Shaping a helical minibinder against a BrnT family toxin

The target is a BrnT family toxin from Eggerthellaceae, and its sequence here may represent just one domain. The site of interest is a patch of β-strands bearing aromatic and aliphatic side chains, bordered by the end of a helix and by loops rich in acidic residues.

Target sequence: MEFEYDPNKSASNLEKHGIDFEQAQELWKGKDVTIPLRGDHEEQRYAVLGTIDGKHWTAVITFRDARIRIISVRRSRVKEASYYDAKED

The starting minibinder, 76 residues long: MSDEEILELLKRLLETVEKLAKKLSSEYYKAKAKAKSKADEERVKRLRRKATEAIELYFRVRQEVYSAERKIARQQ

Co-folded model of the target and the binder:
């Protein structure tokens, strides 16, 4: 699985949310839940729910050129964390 | 069929769906870059839909592989 991202957005994400997009790749090493997002974007976006060191994170991604492009990463909302936990692992 | 055999079949399915998603995504971007006419735009919309469906299938199969791996790990 290959990842790509804008380095400037990764740096901004670290400053704003406490995680950069290199660290965020850990979400894909365990259980994850992928949900298609609504929107009028050129590319279909997805929310990926997962955990890193017991904390719930939500990544927004698109699938580009057979790579996962990370757009943003933030702490999961309560309902997202609950939904993730309810899914069987 | 054993749990290990099921996992192997799911991994082969995952490889196939990944290749399909890559191919359809590539075709979508090629068509999008060249689109000039209204007929071209309609074709681009169809390719986007097919690529999206393949990508969503890829993630679903990936979840099934993960679940199968965990089932085997819990037996050990």
């Amino acid at each position: 699985m290959e990842f790509e991202y804008d380095p400037n957005k990764s740096a901004s994400n670290l400053e704003k949310h406490g995680i950069d997009f290199e660290q965020a790749q850990e979400l894909w090493k365990g259980k994850d839940v992928t949900i298609p997002l609504r929107g009028d974007h050129e590319e279909q976006r997805y929310a990926v729910l997962g955990t890193i060191d017991g904390k719930h994170w939500t990544a927004v991604i698109t699938f580009r050129d057979a790579r996962i492009r990370i757009i943003s990463v933030r702490r999961s909302r309560v309902k997202e964390a609950s939904y993730y936990d309810a899914k069987e692992d | 069929m054993s749990d290990e055999e099921i996992l192997e079949l799911l991994k082969r399915l995952l490889e196939t769906v990944e290749k399909l998603a890559k191919k359809l995504s590539s075709e979508y971007y090629k068509a999008k870059a060249k689109a000039k006419s209204k007929a071209d735009e309609e074709r681009v919309k169809r390719l986007r839909r097919k690529a999206t469906e393949a990508i969503e299938l890829y993630f679903r199969v990936r979840q099934e592989v993960y679940s199968a791996e965990r089932k085997i790990a819990r037996q050990q």

All structures and effects on binding described here are computed, and none has been measured. Mutations are always in the binder, and each design is built from and compared with the template, the best design up to that point.

The first design is Lys22→Trp/Tyr29→Trp/Arg62→Phe, with two mutations in helix 1 and one in helix 2. The starting binder has no reliable placement on the target, so the old residues have no assignable partners. The combination is predicted to be harmful. Its placement is also uncertain, leaving no contacts to explain the decline.

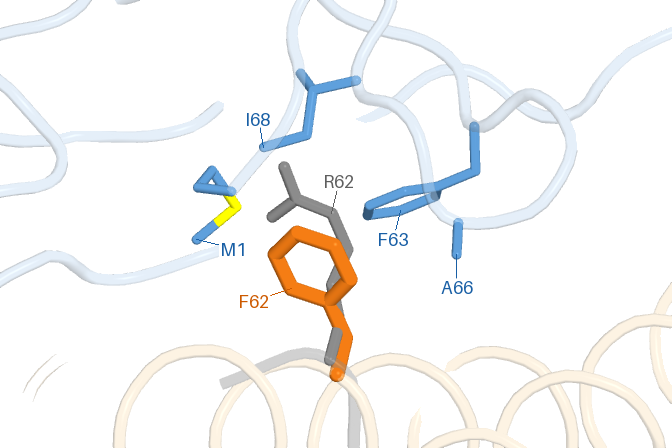
Arg62→Phe near target Met1, Phe63, Ala66 and Ile68, with the old binder overlaid on the new pose, the old side chain gray, the new one orange and the target residues blue. In every panel, a dashed line is a polar contact in that particular model; the discussion ignores those that don't recur across predictions.

Lys22→Val/Tyr28→Arg/Ile55→Trp again changes residues without known partners, shifting a positive charge along helix 1 and enlarging a hydrophobic side chain on helix 2. It underperforms the template in silico. No dependable binding mode emerges, and the cause stays open.

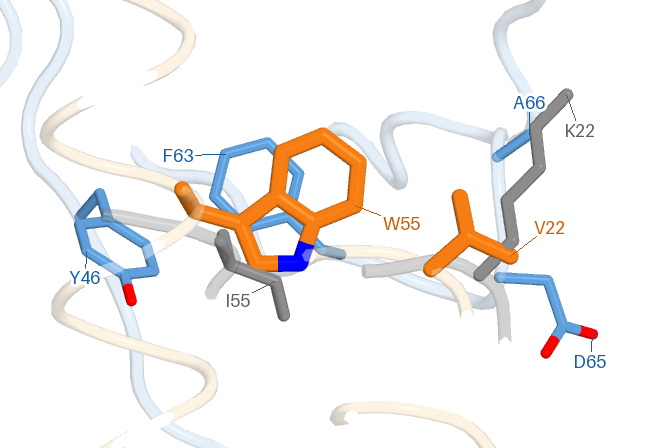
Ile55→Trp and Lys22→Val, with target Tyr46, Phe63, Asp65 and Ala66.

Tyr29→Asn/Tyr66→Arg/Arg70→His trades two tyrosines and an arginine of the same unplaced binder for other polar residues. The set is predicted to be harmless but brings no gain. The binder's position remains unresolved, and the starting sequence stays the template.

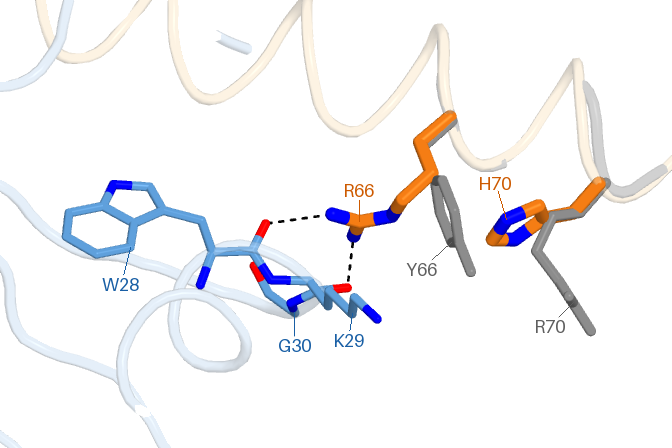
Tyr66→Arg and Arg70→His near target Trp28, Lys29 and Gly30, with the old binder overlaid on the new pose.

Lys23→Arg/Tyr29→Ser alters two helix 1 residues, neither with a defined contact. This pair is favored by the calculation and becomes the template. The binder now has a credible pose, in which Ser29 hydrogen-bonds to target Asp65 while Arg23 makes no lasting contact. A small hydroxyl probably suits that acidic loop better than a bulky ring does, although neither mutation is tested alone.

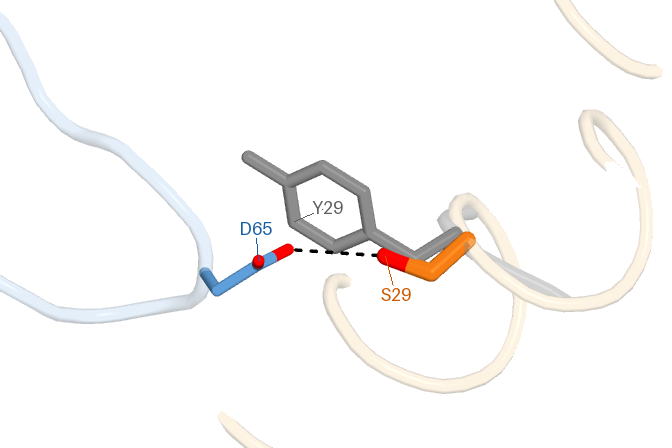
Tyr29→Ser beside target Asp65, with the old binder overlaid on the new pose.

Next is Ser25→Lys/Glu56→Phe. Ser25, in helix 1, sits against target Ala66, and Glu56, in helix 2, lies against target Tyr46 and hydrogen-bonds to it. The design is expected to be a much weaker binder. It can no longer be placed reliably, perhaps because lysine crowds a close approach to the loop, or because phenylalanine cannot supply the hydrogen bond.

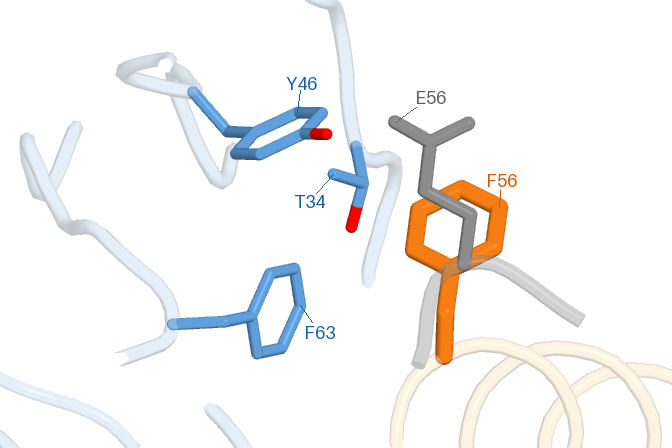
Glu56→Phe, with target Thr34, Tyr46 and Phe63.

Gln63→His/Tyr66→Gln lies farther along helix 2. Gln63 touches target Lys31 and hydrogen-bonds to both the backbone and side chain of target Asp32, while Tyr66 rests on target Gly30 and Lys31. The calculation disfavors the pair. The pose becomes uncertain, plausibly because histidine cannot match the amide's bonding geometry and glutamine covers the loop less well than a ring.

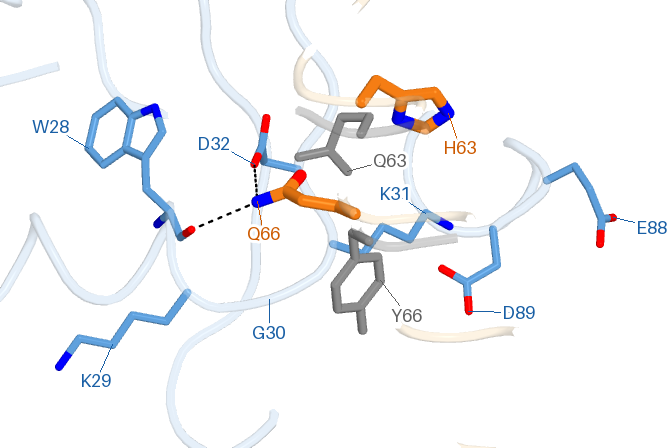
Gln63→His and Tyr66→Gln, with the target stretch from Trp28 to Asp32 and target Asp89.

Tyr66→Arg/Ser67→Ala replaces that same ring along with a serine that hydrogen-bonds to the backbone of Asp89, the target's last residue. These mutations are predicted to be harmful. No clear pose survives. Alanine lacks the hydroxyl, and arginine may sit poorly beside the positive target Lys31, so either could be responsible.

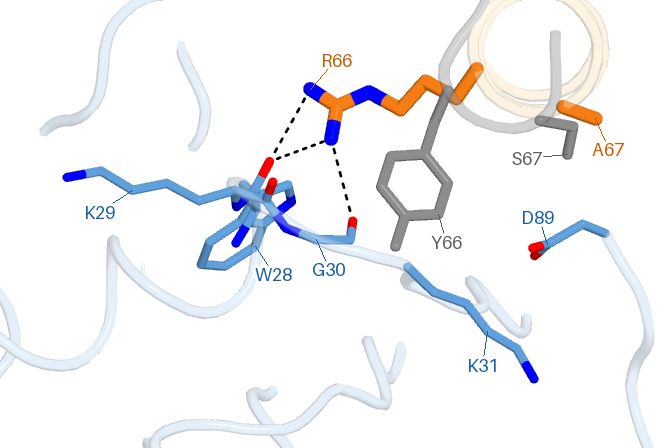
Tyr66→Arg and Ser67→Ala, with target Gly30, Lys31 and Asp89.

Ser29→Arg/Phe59→Tyr changes the serine bonded to target Asp65 and a helix 2 phenylalanine nestled among target Trp28, Phe63 and Ile68. In silico, the design underperforms by a wide margin, and its placement is unreliable. Arginine may be too long for the serine's spot despite its complementary charge, and tyrosine may push a hydroxyl into a greasy patch without a bonding partner.

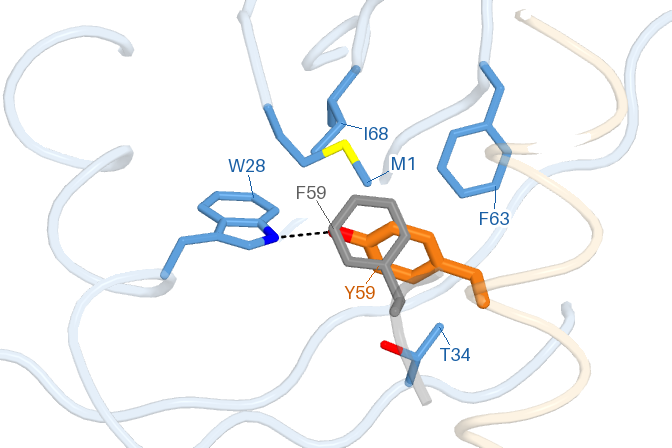
Phe59→Tyr, with target Trp28, Thr34, Phe63 and Ile68.

Arg48→Phe/Thr52→Asn/Arg62→Lys falls entirely within helix 2. Arg48 only grazes target Glu42, as Thr52 does target Tyr46. Arg62 leans on target Trp28, hydrogen-bonds to its backbone and forms a salt bridge with target Asp32. The result is expected to be a stronger binder, and all three mutations enter the template.

Phe48 now lies along target Glu42, Glu43 and Gln44, and Asn52 also meets that glutamine. Lys62 preserves both polar interactions, and binder Tyr28 gains a hydrogen bond to the backbone of target Glu42. Fuller coverage of this loop is a likely explanation, but the credit cannot be divided among the mutations.

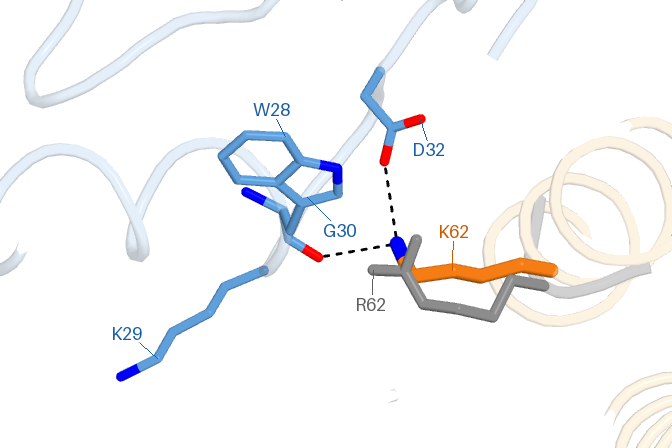
Arg62→Lys, with target Trp28, Lys29, Gly30 and Asp32.

Asn52→Ser/Glu56→Tyr/Arg70→Asn involves the contact with target Gln44, the hydrogen bond to target Tyr46, and the packing and salt bridge between Arg70 and target Asp89. It is strongly disfavored by the calculation. With no trustworthy pose, one can only infer that the shorter side chains fall short of their partners, or that a ring fits poorly at 56, as the earlier phenylalanine also suggests.

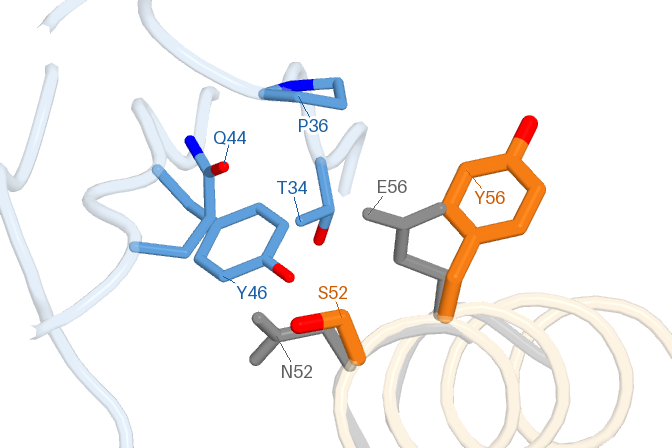
Asn52→Ser and Glu56→Tyr, overlaid on the template's pose, with target Thr34, Pro36, Gln44 and Tyr46.

Tyr66→Gln on its own removes the ring lying over target Gly30 and Lys31. This mutation is predicted to be very harmful, and the binder loses its defined position. Glycine leaves the loop's backbone exposed, and a flat aromatic face probably covers it in a way that a flexible amide cannot.

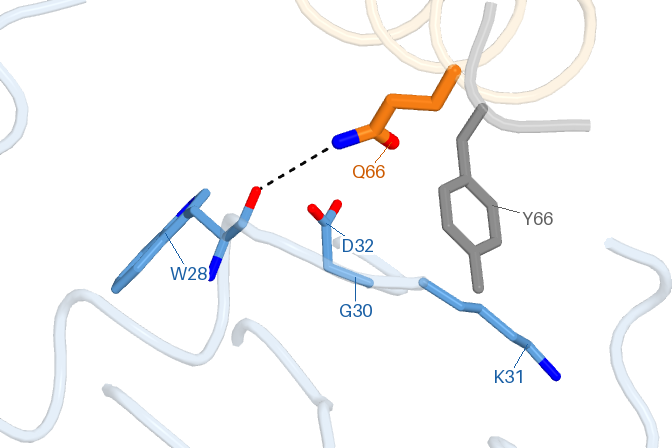
Tyr66→Gln, with target Trp28, Gly30, Lys31 and Asp32.

Tyr66→Trp/Ser67→Asn enlarges the ring on that loop and replaces the serine bonded to the backbone of target Asp89. The design falls far below the template in silico and has no dependable pose. Aromatic character alone may not suffice at 66, although the asparagine could equally account for the loss.

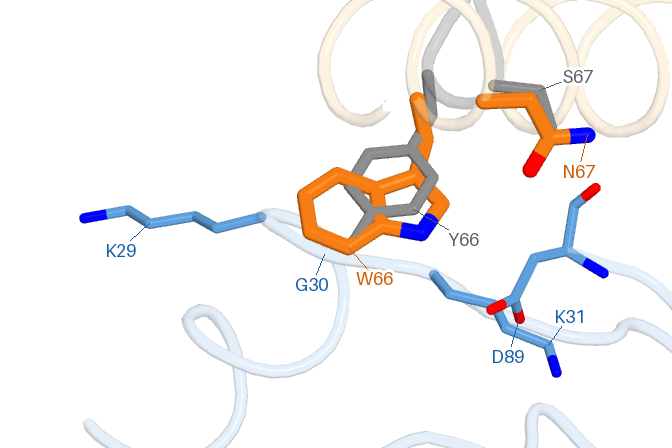
Tyr66→Trp and Ser67→Asn, with target Lys29, Gly30, Lys31 and Asp89.

Ile55→Leu/Tyr58→Ala acts on the middle of helix 2, where Ile55 touches target Phe63 and Tyr58 rests against target Met1. A much weaker binder is expected, and its placement is uncertain. Stripping away the ring at 58 is the more drastic chemical change, but this pair alone cannot assign the blame.

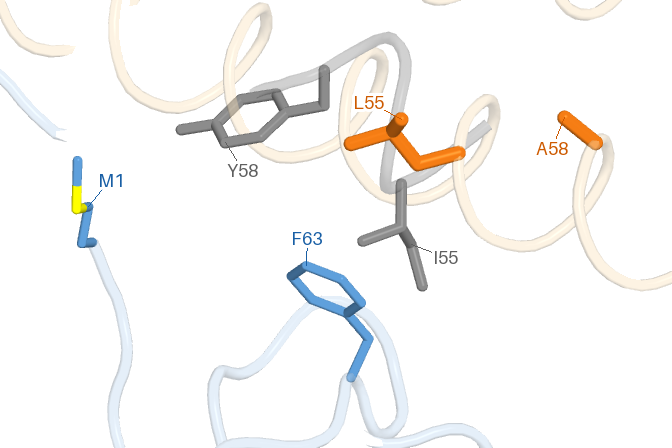
Ile55→Leu and Tyr58→Ala, with target Met1 and Phe63.

Ile55→Val/Arg70→Gln trims the side chain on target Phe63 and removes the charge paired with target Asp89. The calculation finds little difference, so the template is kept. Val55 touches both Tyr46 and Phe63 of the target, while Gln70 has no persistent partner. The salt bridge seems dispensable, unless a gain from valine masks its loss.

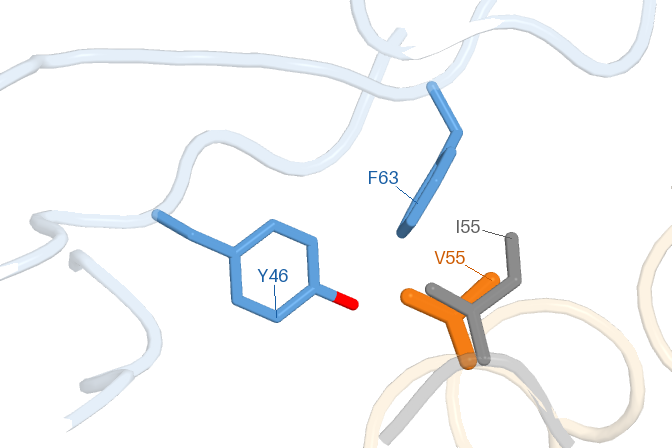
Ile55→Val, with target Tyr46 and Phe63.

Ile55→Leu alone moves the branch point of the side chain touching target Phe63 without changing its size. It greatly outperforms the template in silico and is carried forward. Leu55 engages both target rings, Tyr46 and Phe63, although binder Tyr28 loses its hydrogen bond to the backbone of target Glu42. Since valine also reaches both rings, leucine's advantage may lie in a closer fit or its greater preference for helices. The result also points to Tyr58→Ala as the damaging half of the earlier pair.

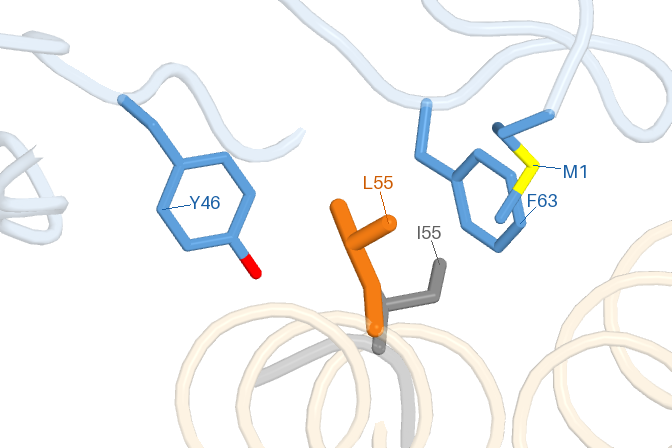
Ile55→Leu, with target Met1, Tyr46 and Phe63.

Tyr58→Glu puts a carboxylate in place of the ring against target Met1. The calculation disfavors it heavily, and no reliable pose remains. Taken with the alanine result, this suggests that the methionine needs a broad, largely nonpolar surface to lie against.

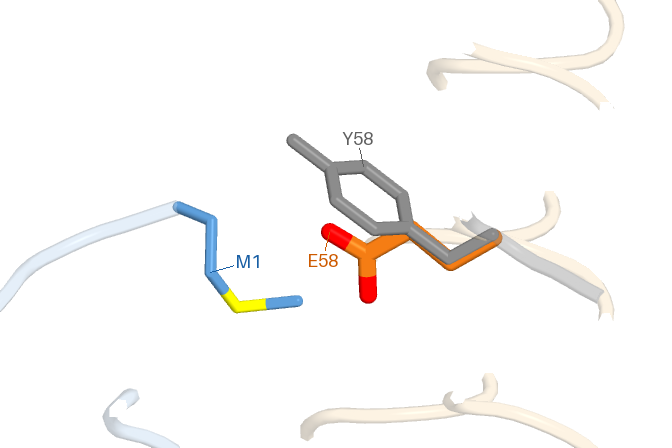
Tyr58→Glu, overlaid on the template's pose, with target Met1.

Lys22→Arg/Leu55→Tyr changes a lysine that touches target Met1 and Ala66 and forms a salt bridge with target Glu2, together with the leucine on the two target rings. The pair is predicted to be very harmful, leaving the binder without a clear position. Arginine keeps the charge, so crowding by tyrosine is the more tempting explanation. The earlier tryptophan at 55 agrees, but both designs also alter position 22.

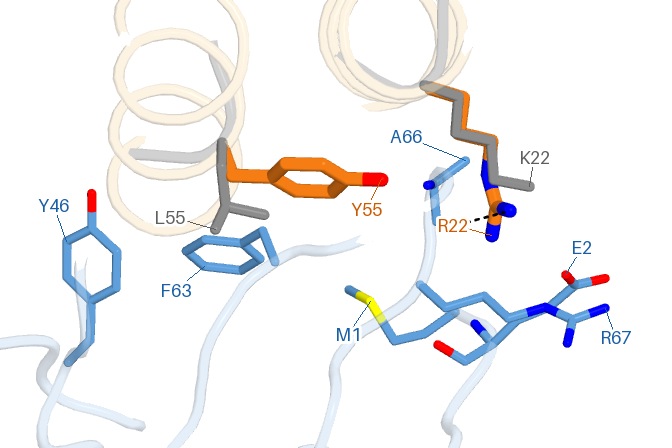
Leu55→Tyr and Lys22→Arg, with target Met1, Glu2, Tyr46, Phe63 and Ala66.

The best design overall carries Lys23→Arg/Tyr29→Ser/Arg48→Phe/Thr52→Asn/Ile55→Leu/Arg62→Lys. It is expected to be a far stronger binder than the starting design, and its interface is modelled with confidence.

Its sequence: MSDEEILELLKRLLETVEKLAKRLSSEYSKAKAKAKSKADEERVKRLFRKANEALELYFRVKQEVYSAERKIARQQ

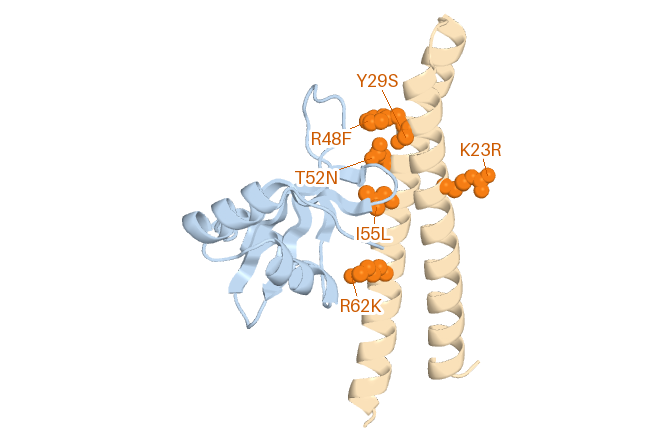
The whole final complex, with the target pale blue, the binder pale orange and the side chains that differ from the start as orange spheres.

Against this target, the predictions favor a closely fitted hydrophobic center on helix 2. Leucine at 55 lies on target Tyr46 and Phe63, tyrosine at 58 on target Met1, and phenylalanine at 59, in the final model, on target Thr34, Ile61 and Ile68. Farther along, tyrosine at 66 covers target Gly30 and Lys31. The evidence is firmest for 55, 58 and 66, each of which is tested by a single mutation.

Around that center, the favored design uses mostly polar side chains, though their support comes from combined mutations. On helix 1, small serines at 25 and 29 approach target Ala66 and Asp65, and Lys22 pairs with target Glu2. On helix 2, Asn52 and Glu56 hydrogen-bond to target Tyr46, Lys62 and Gln63 hold target Asp32, and Ser67 bonds to the backbone of target Asp89. Phe48 adds packing against target Glu43 and Gln44, while the charge at 70 appears less important.

The predictions argue against giving up the rings at 58 and 66. More tentatively, they disfavor aromatics at 55 or 56, long basic side chains at 25 or 29, a hydroxyl on the ring at 59 and a larger ring at 66. At this site, a side chain's shape appears to count for more than added bulk.